Editing a nanobody against a Bacillus DNA-binding protein

The starting design is a 112-residue nanobody that sits against a helical face of a DNA-binding protein from the Bacillus cereus group. All structures and binding effects described here come from calculation, not experiment.

Target sequence, possibly a single domain: MKQVTNSEEWFDLADFDLNSAKFLTAMKPFPAAIICYHCQQSAEKFLKGLLAYYGEPIIKTHNLFTLTKVCMKHDESFRALLDDCIVLNDYGVDVRYASHEEVNEDDTKEAIISAENIRGFILNKIKK

Starting nanobody: EVQLVESGGGLVQAGGSLRLSCVASGILFEIYNMAWYRQPPGNERDWVATIGKKSTYYADSVKGRFTVSRDNAKNTLYLQMNSLEPEDTATYYCWDQASNIWGQGTLVTVSS

Modelled complex:
């Protein structure tokens, strides 16, 4: 139970990233890469918050698959988040070095949905 | 608002097959992560299978026997259950991850 407050801090930070991503969709010029970055950051922080909830040590990584695999040790249903990790994982690196030369508006819609999927999954698991 | 309606449950002999359906309404167009869960009598809901945009995922207890699929044109999620065993007896629920909405459930009873 000691990590409940720490997990809540992670979740608050994760929601700040996701809300920022959604707010940026109204910006001109449209900042697609920045939106996707914040979506990945939201997912990363939700996963880290869940690991804190489980009492796991903080893992210093941007790799969503690494974080999700640790979650799967606690609950195999987290395997279902791997598609969302595929969508988001590469956005978590410096956009100058990402393999995506151009990120378009359809990419941002997919990224927001994937971040929301991870958010919803994690928050529903801890409501028990 | 989202509504989910499961169907296809019933009584089946061990070794038999059933196909469950979950019809979604109120979901705008694309169903992202949807899942099947089951609640054996007197127990908690257990995860069965999830279908994402690109891949499908299964609990170890059903892998190789159950197949999740969907028809996005009909907003319908399916669970094909083969080689059914008495321990598969449960109320099966459809779940939409994005809305956190559950269906009412459909009872599957597997007899020996």
């Amino acid at each position: 139970m000691k990590q409940v407050t720490n997990s809540e801090e992670w979740f608050d930070l994760a929601d700040f990233d996701l809300n920022s991503a959604k707010f940026l969709t109204a910006m001109k010029p449209f900042p697609a890469a920045i939106i996707c970055y914040h979506c990945q950051q939201s997912a990363e922080k939700f996963l880290k918050g869940l690991l804190a909830y489980y009492g796991e040590p903080i893992i210093k990584t941007h790799n969503l698959f690494t974080l999700t695999k640790v979650c799967m040790k606690h609950d195999e249903s987290f395997r279902a988040l791997l598609d969302d990790c595929i969508v988001l994982n590469d956005y978590g690196v410096d956009v100058r070095y990402a393999s995506h030369e151009e990120v378009n508006e359809d990419d941002t819609k997919e990224a927001i949905i994937s971040a929301e999927n991870i958010r919803g999954f994690i928050l529903n698991k801890i409501k028990k | 608002e989202v509504q989910l309606v499961e169907s296809g449950g019933g009584l089946v002999q061990a070794g038999g097959s059933l196909r469950l359906s979950c019809v979604a309404s109120g979901i705008l167009f694309e169903i992202y992560n949807m899942a099947w869960y089951r609640q054996p009598p007197g127990n908690e809901r257990d995860w069965v299978a999830t279908i994402g945009k690109k891949s499908t995922y299964y609990a170890d207890s059903v892998k190789g026997r159950f197949t999740v699929s969907r028809d996005n044109a009909k907003n319908t999620l399916y669970l094909q259950m083969n080689s059914l065993e008495p321990e598969d007896t449960a109320t099966y629920y459809c779940w939409d991850q994005a809305s956190n909405i559950w269906g009412q459930g459909t009872l599957v009873t597997v007899s020996s």

Residues are numbered sequentially along each chain, not by an antibody scheme. The nanobody's CDR2 and nearby framework lie along target residues Glu76 to Asp83, with a salt bridge to Glu110. CDR1 reaches the target's Asp84 and Ile113, and CDR3 its Asn117, Phe121 and Asn124. Each round edits the best nanobody so far, called the parent sequence, and is judged against it.

Round 1 makes Ser55Trp and Tyr57Asp, giving a poorer predicted binder with no reliable placement on the target. Both original residues hydrogen-bond to the target's Asp83, and Tyr57 also lies against Arg79, Ala80 and Leu82. An aspartate removes that ring and may repel Asp83.

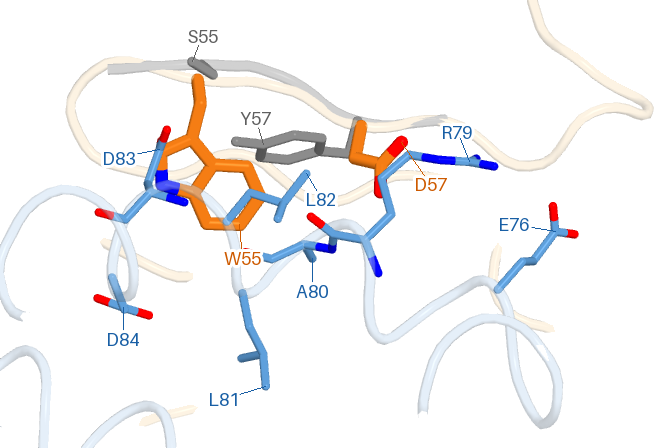
Ser55Trp and Tyr57Asp overlaid on the parent's pose near target Arg79 and Asp83, with old side chains gray, new ones orange and target residues blue. Throughout, dashed lines are the polar contacts of just the one model drawn; the text follows the consensus of the predictions, so the two can differ.

Round 2 combines Tyr57Asn with Ala59Val, and predicted binding is weaker. Asparagine can hydrogen-bond but lacks tyrosine's reach and broad face, while Ala59 only grazed the target's Glu76. The variant's position is too uncertain to reveal new contacts.

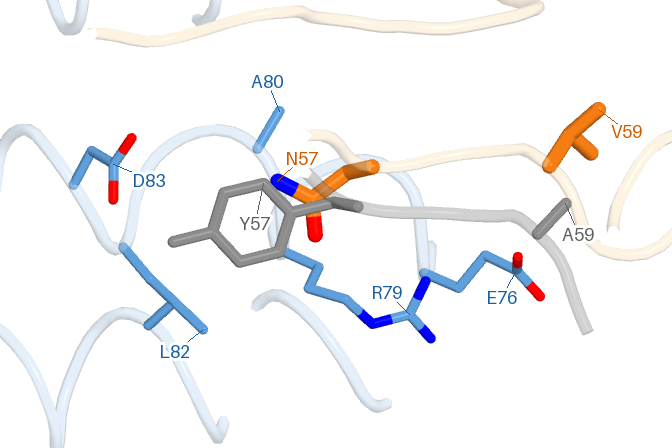
Tyr57Asn and Ala59Val near target Glu76, Arg79 and Asp83.

Round 3, Tyr58Val with Ala98Ser, is predicted to be damaging, and no dependable binding geometry emerges. Tyr58 bonded to the target's Arg79 through its backbone, which valine retains, and Ala98 only brushed Asn117. These contacts do not explain the loss.

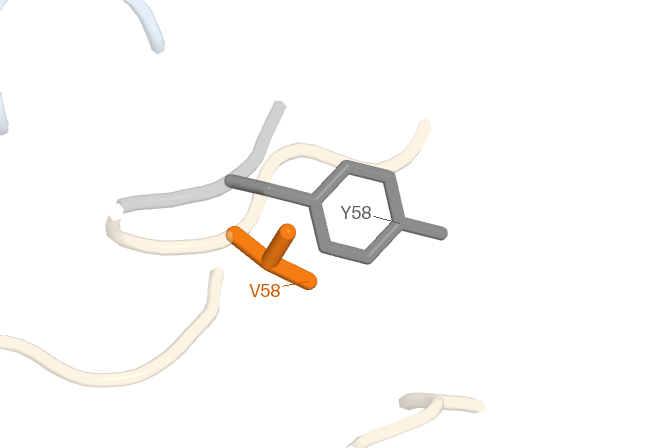
Tyr58Val, with no target residue close enough to draw.

With Thr50Pro and Tyr57Phe in round 4, the nanobody is less likely to bind, by the model, and finds no settled position. Proline could distort the strand where Thr50 rests on the target's Ala80, and phenylalanine lacks a hydroxyl for Asp83. Either could be responsible.

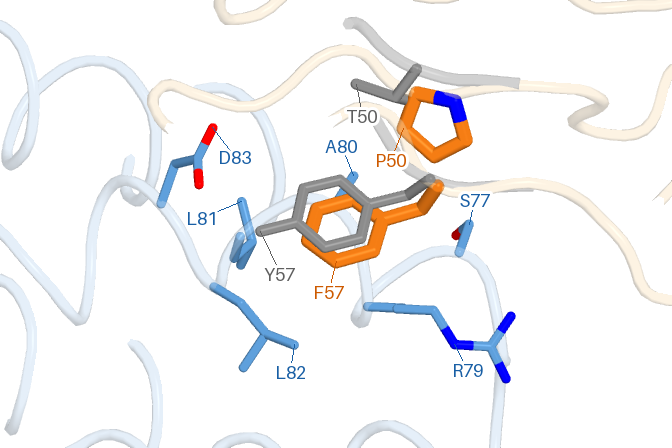
Thr50Pro and Tyr57Phe overlaid on the parent's pose near target Ala80 and Asp83.

Round 5 brings Tyr32Ser, Tyr58Pro and Asn100Thr, which together are predicted to be tolerated, with little change. Ser32 largely loses hold of the target's Ile113, but nanobody Leu28 moves against it. Thr100 trades a hydrogen bond to Asn124 for contact with Gly120, and Pro58 keeps the backbone bond to Arg79. Gains and losses seem to balance, and the parent sequence stays.

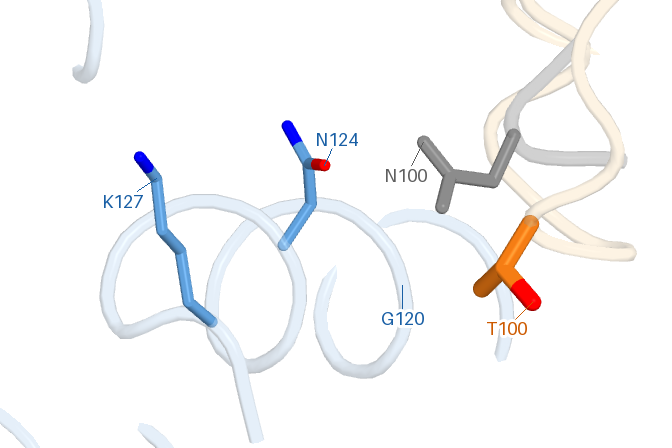
Asn100Thr near target Gly120 and Asn124.

In round 6, Tyr57Arg, Tyr58Leu and Ala59Gly yield a poorer predicted binder that cannot be placed with confidence. Arginine might pair with the target's Asp83, but it replaces a well-seated ring and brings positive charge near Arg79. Glycine may also loosen the strand.

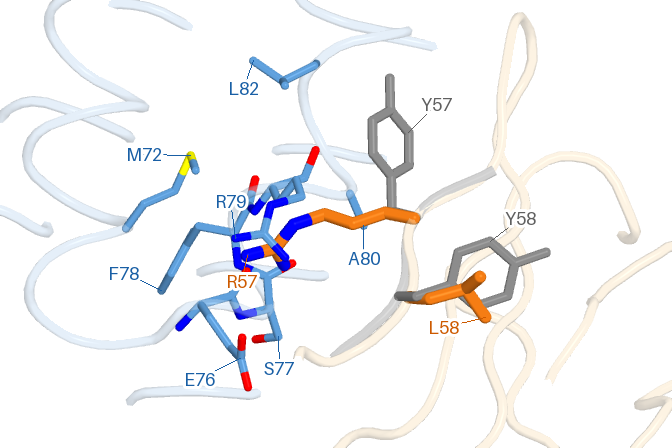
Tyr57Arg and Tyr58Leu overlaid on the parent's pose near target Glu76, Arg79 and Ala80.

Round 7 pairs Tyr32Phe with Ala59His, and predicted binding weakens. Phenylalanine should still be able to cover the target's Ile113, so crowding by histidine near Glu76 is a possible cause. With no trustworthy model of the complex, this remains a guess.

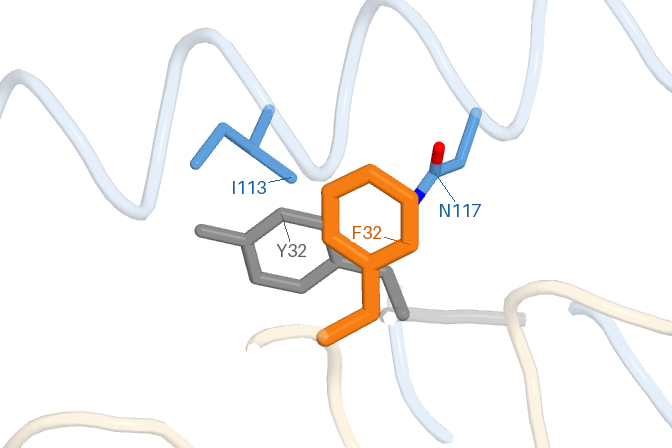
Tyr32Phe near target Ile113 and Asn117.

Round 8 introduces Lys54Phe, Tyr57Trp and Asn100Gln, a set predicted to be damaging and left without a clear placement. Lys54 made little contact, but the other edits alter hydrogen-bond partners of the target's Asp83 and Asn124. Larger side chains may not reproduce that geometry.

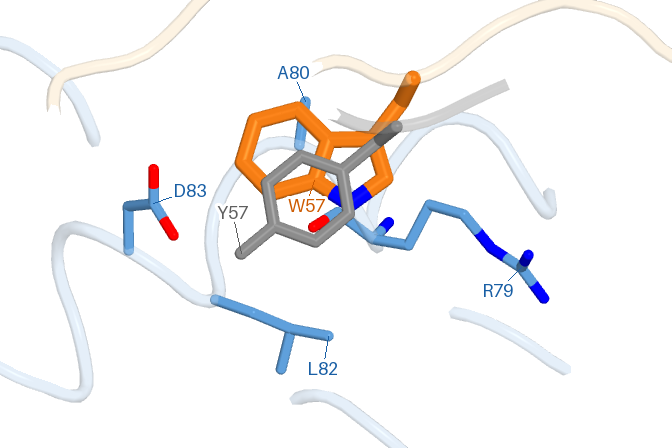
Tyr57Trp near target Arg79, Ala80 and Asp83.

Round 9 makes Lys53Arg and Tyr58Trp, giving a better predicted binder. The contacts offer no explanation. Arg53 only skims the target's Glu110, where lysine formed a salt bridge, and Trp58 keeps the same backbone bond to Arg79. Nanobody Tyr32 and Asn33 even lose their contacts with Ile113 and Asp84. Both edits enter the parent sequence.

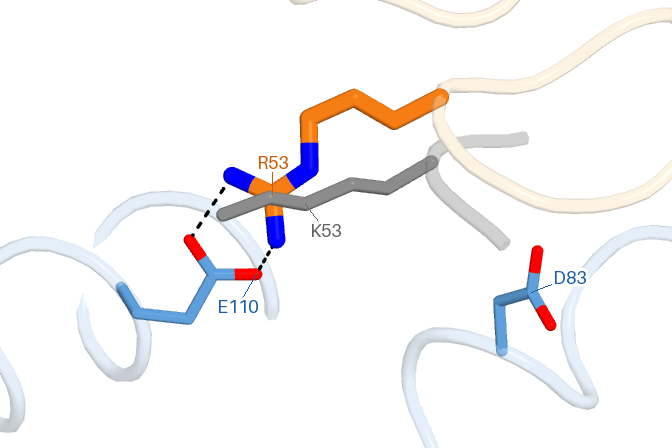
Lys53Arg near target Asp83 and Glu110.

In round 10, Thr56Ala and Gln97Val make binding less likely, by the model. Position 56 has no lasting target contact in either form. Val97 still meets the target's Phe121 but cannot keep glutamine's hydrogen bond to the Asn117 backbone. Nanobody Tyr32 gains contacts with Glu116 and Asn117, yet the pair is dropped, and the cost cannot be assigned to one edit.

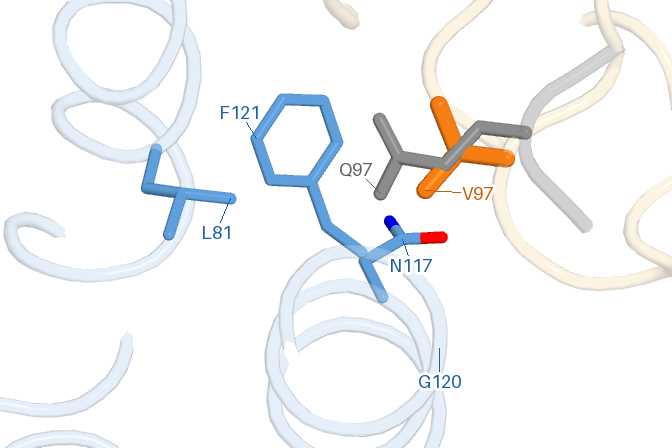
Gln97Val near target Asn117 and Phe121.

Round 11 tries Lys54Arg with Ser55Pro, and predicted binding is much weaker, with no convincing fit. Ser55 engaged the target's Asp83 through both backbone and side chain. Proline has neither a backbone NH nor a hydroxyl, making it a likelier cause than the charge-preserving arginine.

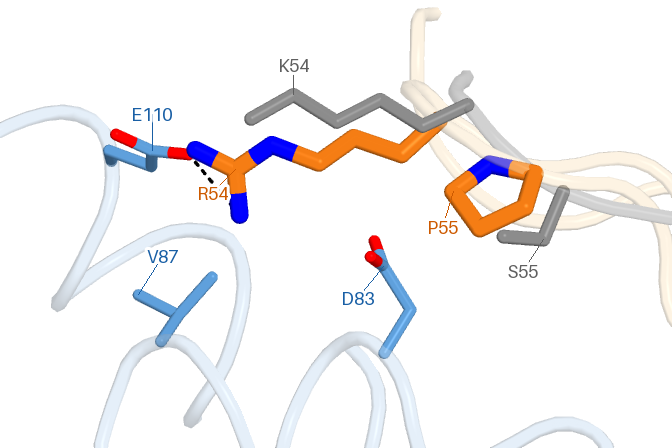
Lys54Arg and Ser55Pro near target Asp83 and Glu110.

Round 12, Phe29Val with Ala59Ser, produces a far better predicted binder. Position 29 stays free of steady target contacts, and Ser59, like alanine, only grazes Glu76 and Arg79. The visible gain is at nanobody Tyr32, which now rests on the target's Ile113 and Glu116 and hydrogen-bonds to the latter. A smaller residue at 29 may let CDR1 settle differently, though it is not tested alone. Both edits are carried forward.

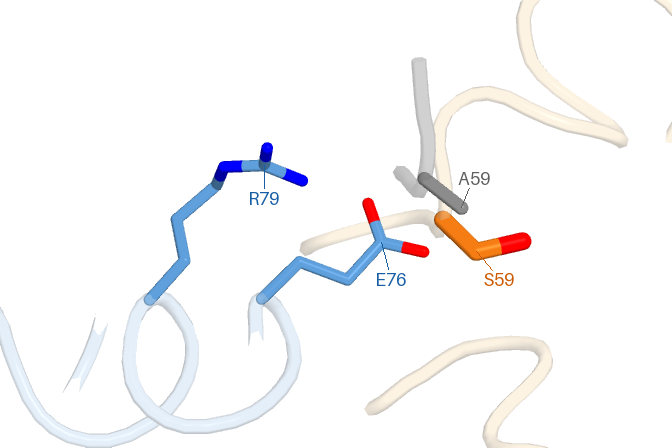
Ala59Ser near target Glu76 and Arg79.

Round 13 applies Ile31Asp and Tyr32Trp, which are predicted to be very damaging. Asp31 gives up isoleucine's nonpolar contact with the target's Ile113. Trp32 still touches Ile113 and Asn117 but loses Glu116, and neighboring Asn33 loses the hydrogen bonds it makes in this parent to Asp84 and Asn117. The disturbance appears to spread along the loop.

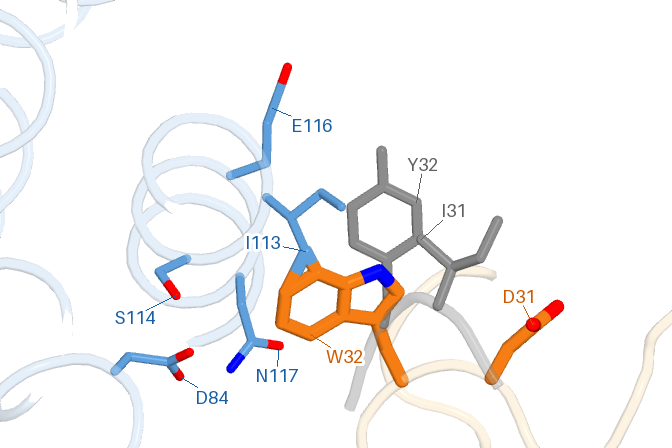
Ile31Asp and Tyr32Trp near target Ile113, Glu116 and Asn117.

Round 14 combines Lys54Met, Trp58Asp and Gln97Val, and predicted binding is stronger. Met54 gives up the salt bridge that lysine has by now formed with the target's Glu110, but lies against Asp83 and Ile86 and bonds to Asp83 through its backbone. Asp58 preserves the backbone bond to Arg79. Val97 again sheds glutamine's hydrogen bond, this time nestling against Asn117, Gly120 and Phe121.

Elsewhere, nanobody Arg53 gains a backbone bond to Asp83 and Ser59 a hydrogen bond to Glu76, while Tyr57 loses its bond to the Asp83 backbone and Asn100 some contact with Asn124. All three edits join the parent sequence. Gln97Val also appeared in round 10, a reminder that a combined result says little about each member.

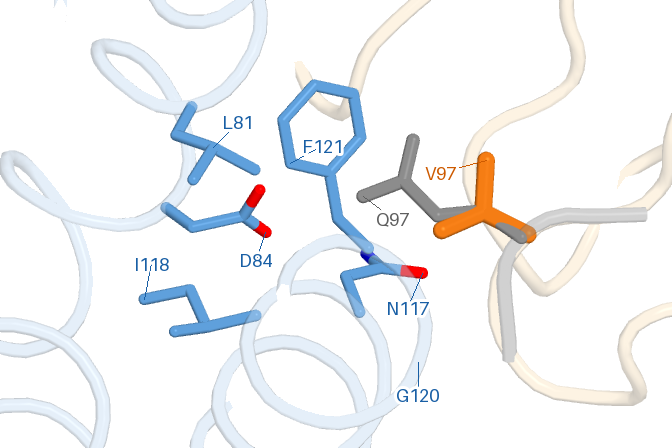
Gln97Val near target Asn117, Gly120 and Phe121.

With Tyr57Phe and Ser59Asn, round 15 gives a much poorer predicted binder. Phe57 keeps the ring contacts with the target's Arg79, Ala80 and Asp83 but loses the hydrogen bond to Asp83. Asn59 loses the bond to Glu76, and nanobody Asn100 its bond to Asn124. This suggests that well-placed hydroxyls supply something packing alone does not.

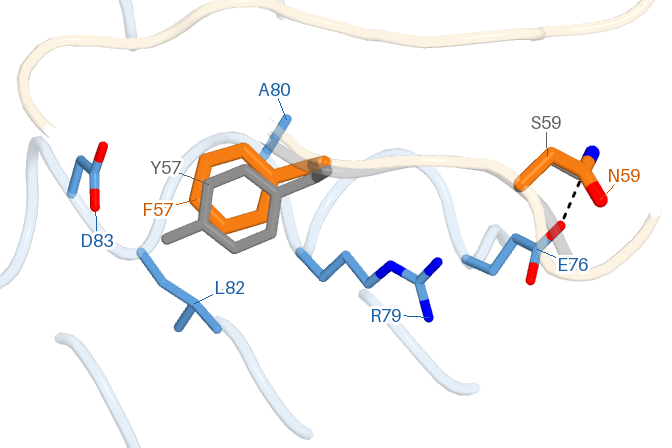
Tyr57Phe and Ser59Asn near target Glu76, Arg79 and Asp83.

Round 16 makes Tyr32Asp and Asn33Leu, leaving the nanobody far less likely to bind, by the model, and its position unresolved. Aspartate would put negative charge where tyrosine bonded to the target's Glu116. Leucine cannot make asparagine's side-chain hydrogen bonds to Asp84 and Asn117.

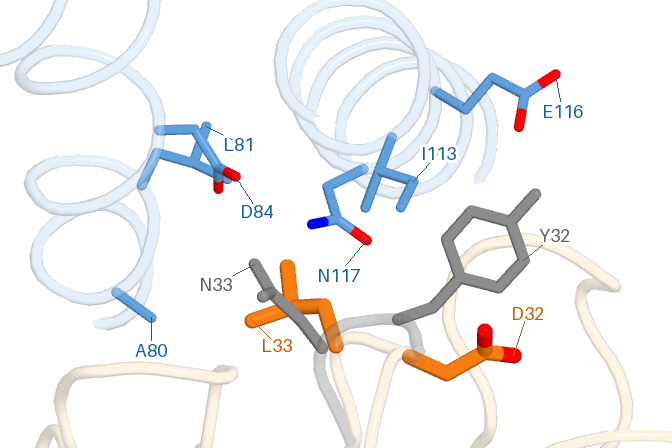
Tyr32Asp and Asn33Leu overlaid on the parent's pose near target Asp84, Glu116 and Asn117.

In round 17, Asn33Asp, Tyr57Thr and Asn100His weaken predicted binding sharply. Asp33 still bonds to the target's Asn117 but now faces the like charge of Asp84. Thr57 no longer reaches Asp83, and His100 touches Gly120 and Asn124 without a hydrogen bond. Nanobody Tyr32 also loses Glu116, and new framework bonds to Asn124 and Lys127 apparently fail to compensate.

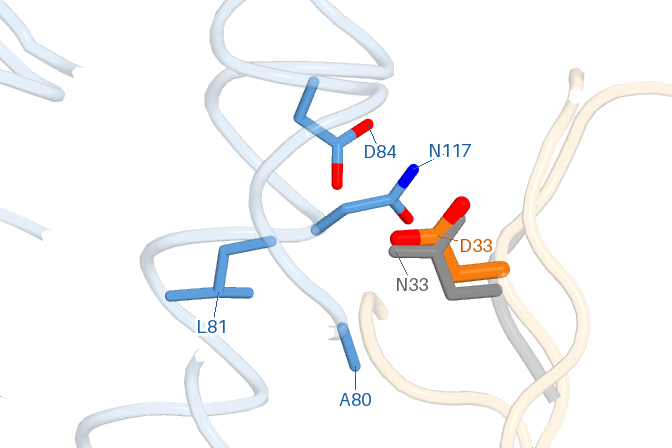
Asn33Asp near target Asp84 and Asn117.

Round 18 pairs Ser55Tyr with Tyr57Leu and is predicted to be highly damaging, with no credible placement. Both edits replace side chains that bond to the target's Asp83. Leucine has no hydroxyl, and tyrosine probably holds its own too far out to stand in for serine.

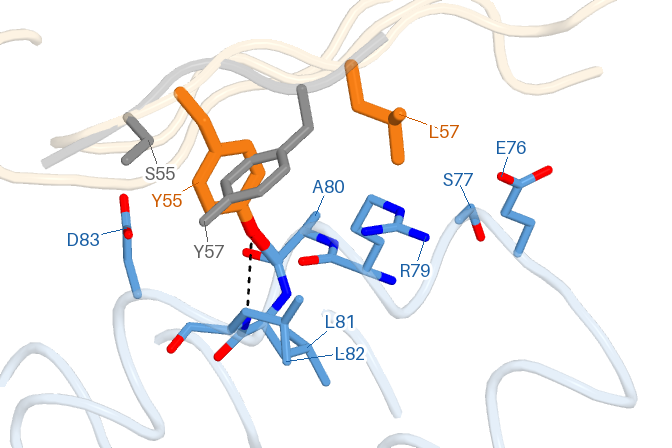
Ser55Tyr and Tyr57Leu overlaid on the parent's pose near target Arg79, Ala80 and Asp83.

The best design overall comes from round 14 and carries Phe29Val, Lys53Arg, Lys54Met, Tyr58Asp, Ala59Ser and Gln97Val. It is a far better predicted binder than the start, and its interface is modelled with confidence.

Final nanobody: EVQLVESGGGLVQAGGSLRLSCVASGILVEIYNMAWYRQPPGNERDWVATIGRMSTYDSDSVKGRFTVSRDNAKNTLYLQMNSLEPEDTATYYCWDVASNIWGQGTLVTVSS

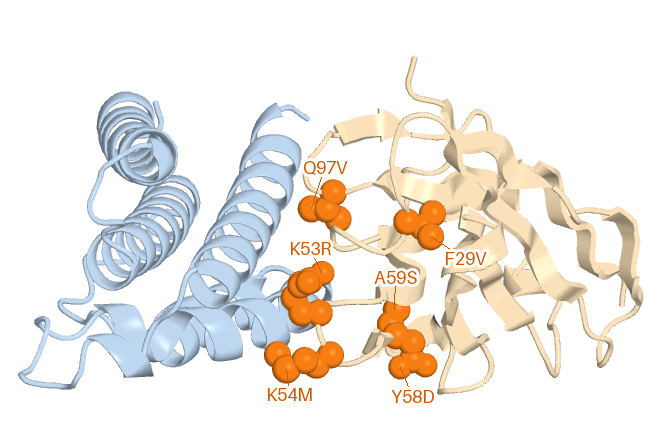
The final complex, with the target pale blue, the nanobody pale orange and side chains that differ from the start as orange spheres.

The predictions favor a binder that surrounds the target's Asp83 with hydrogen bonds, from the backbone of nanobody residues 53 to 55 and the hydroxyls of Ser55 and Tyr57. Tyr57 also covers Arg79 and Ala80, and every variant replacing it or Ser55 fares worse, though always alongside other edits. Arg53 pairs with Glu110 in the final model, Met54 offers a nonpolar surface to Ile86, and the small, polar Ser59 reaches Glu76. Position 58 bonds to Arg79 through its backbone and accepts varied side chains in some combinations.

In CDR1, the models favor nonpolar Ile31 against the target's Ile113, Tyr32 spanning Ile113 and Glu116, and a neutral amide at 33 between Asp84 and Asn117. In CDR3, hydrophobic Trp95 and Val97 cover Phe121, while Asn100 bonds to Asn124. The predictions argue against acidic residues at 31 to 33 or 57, bulk or proline at 55, and side chains larger than serine at 59.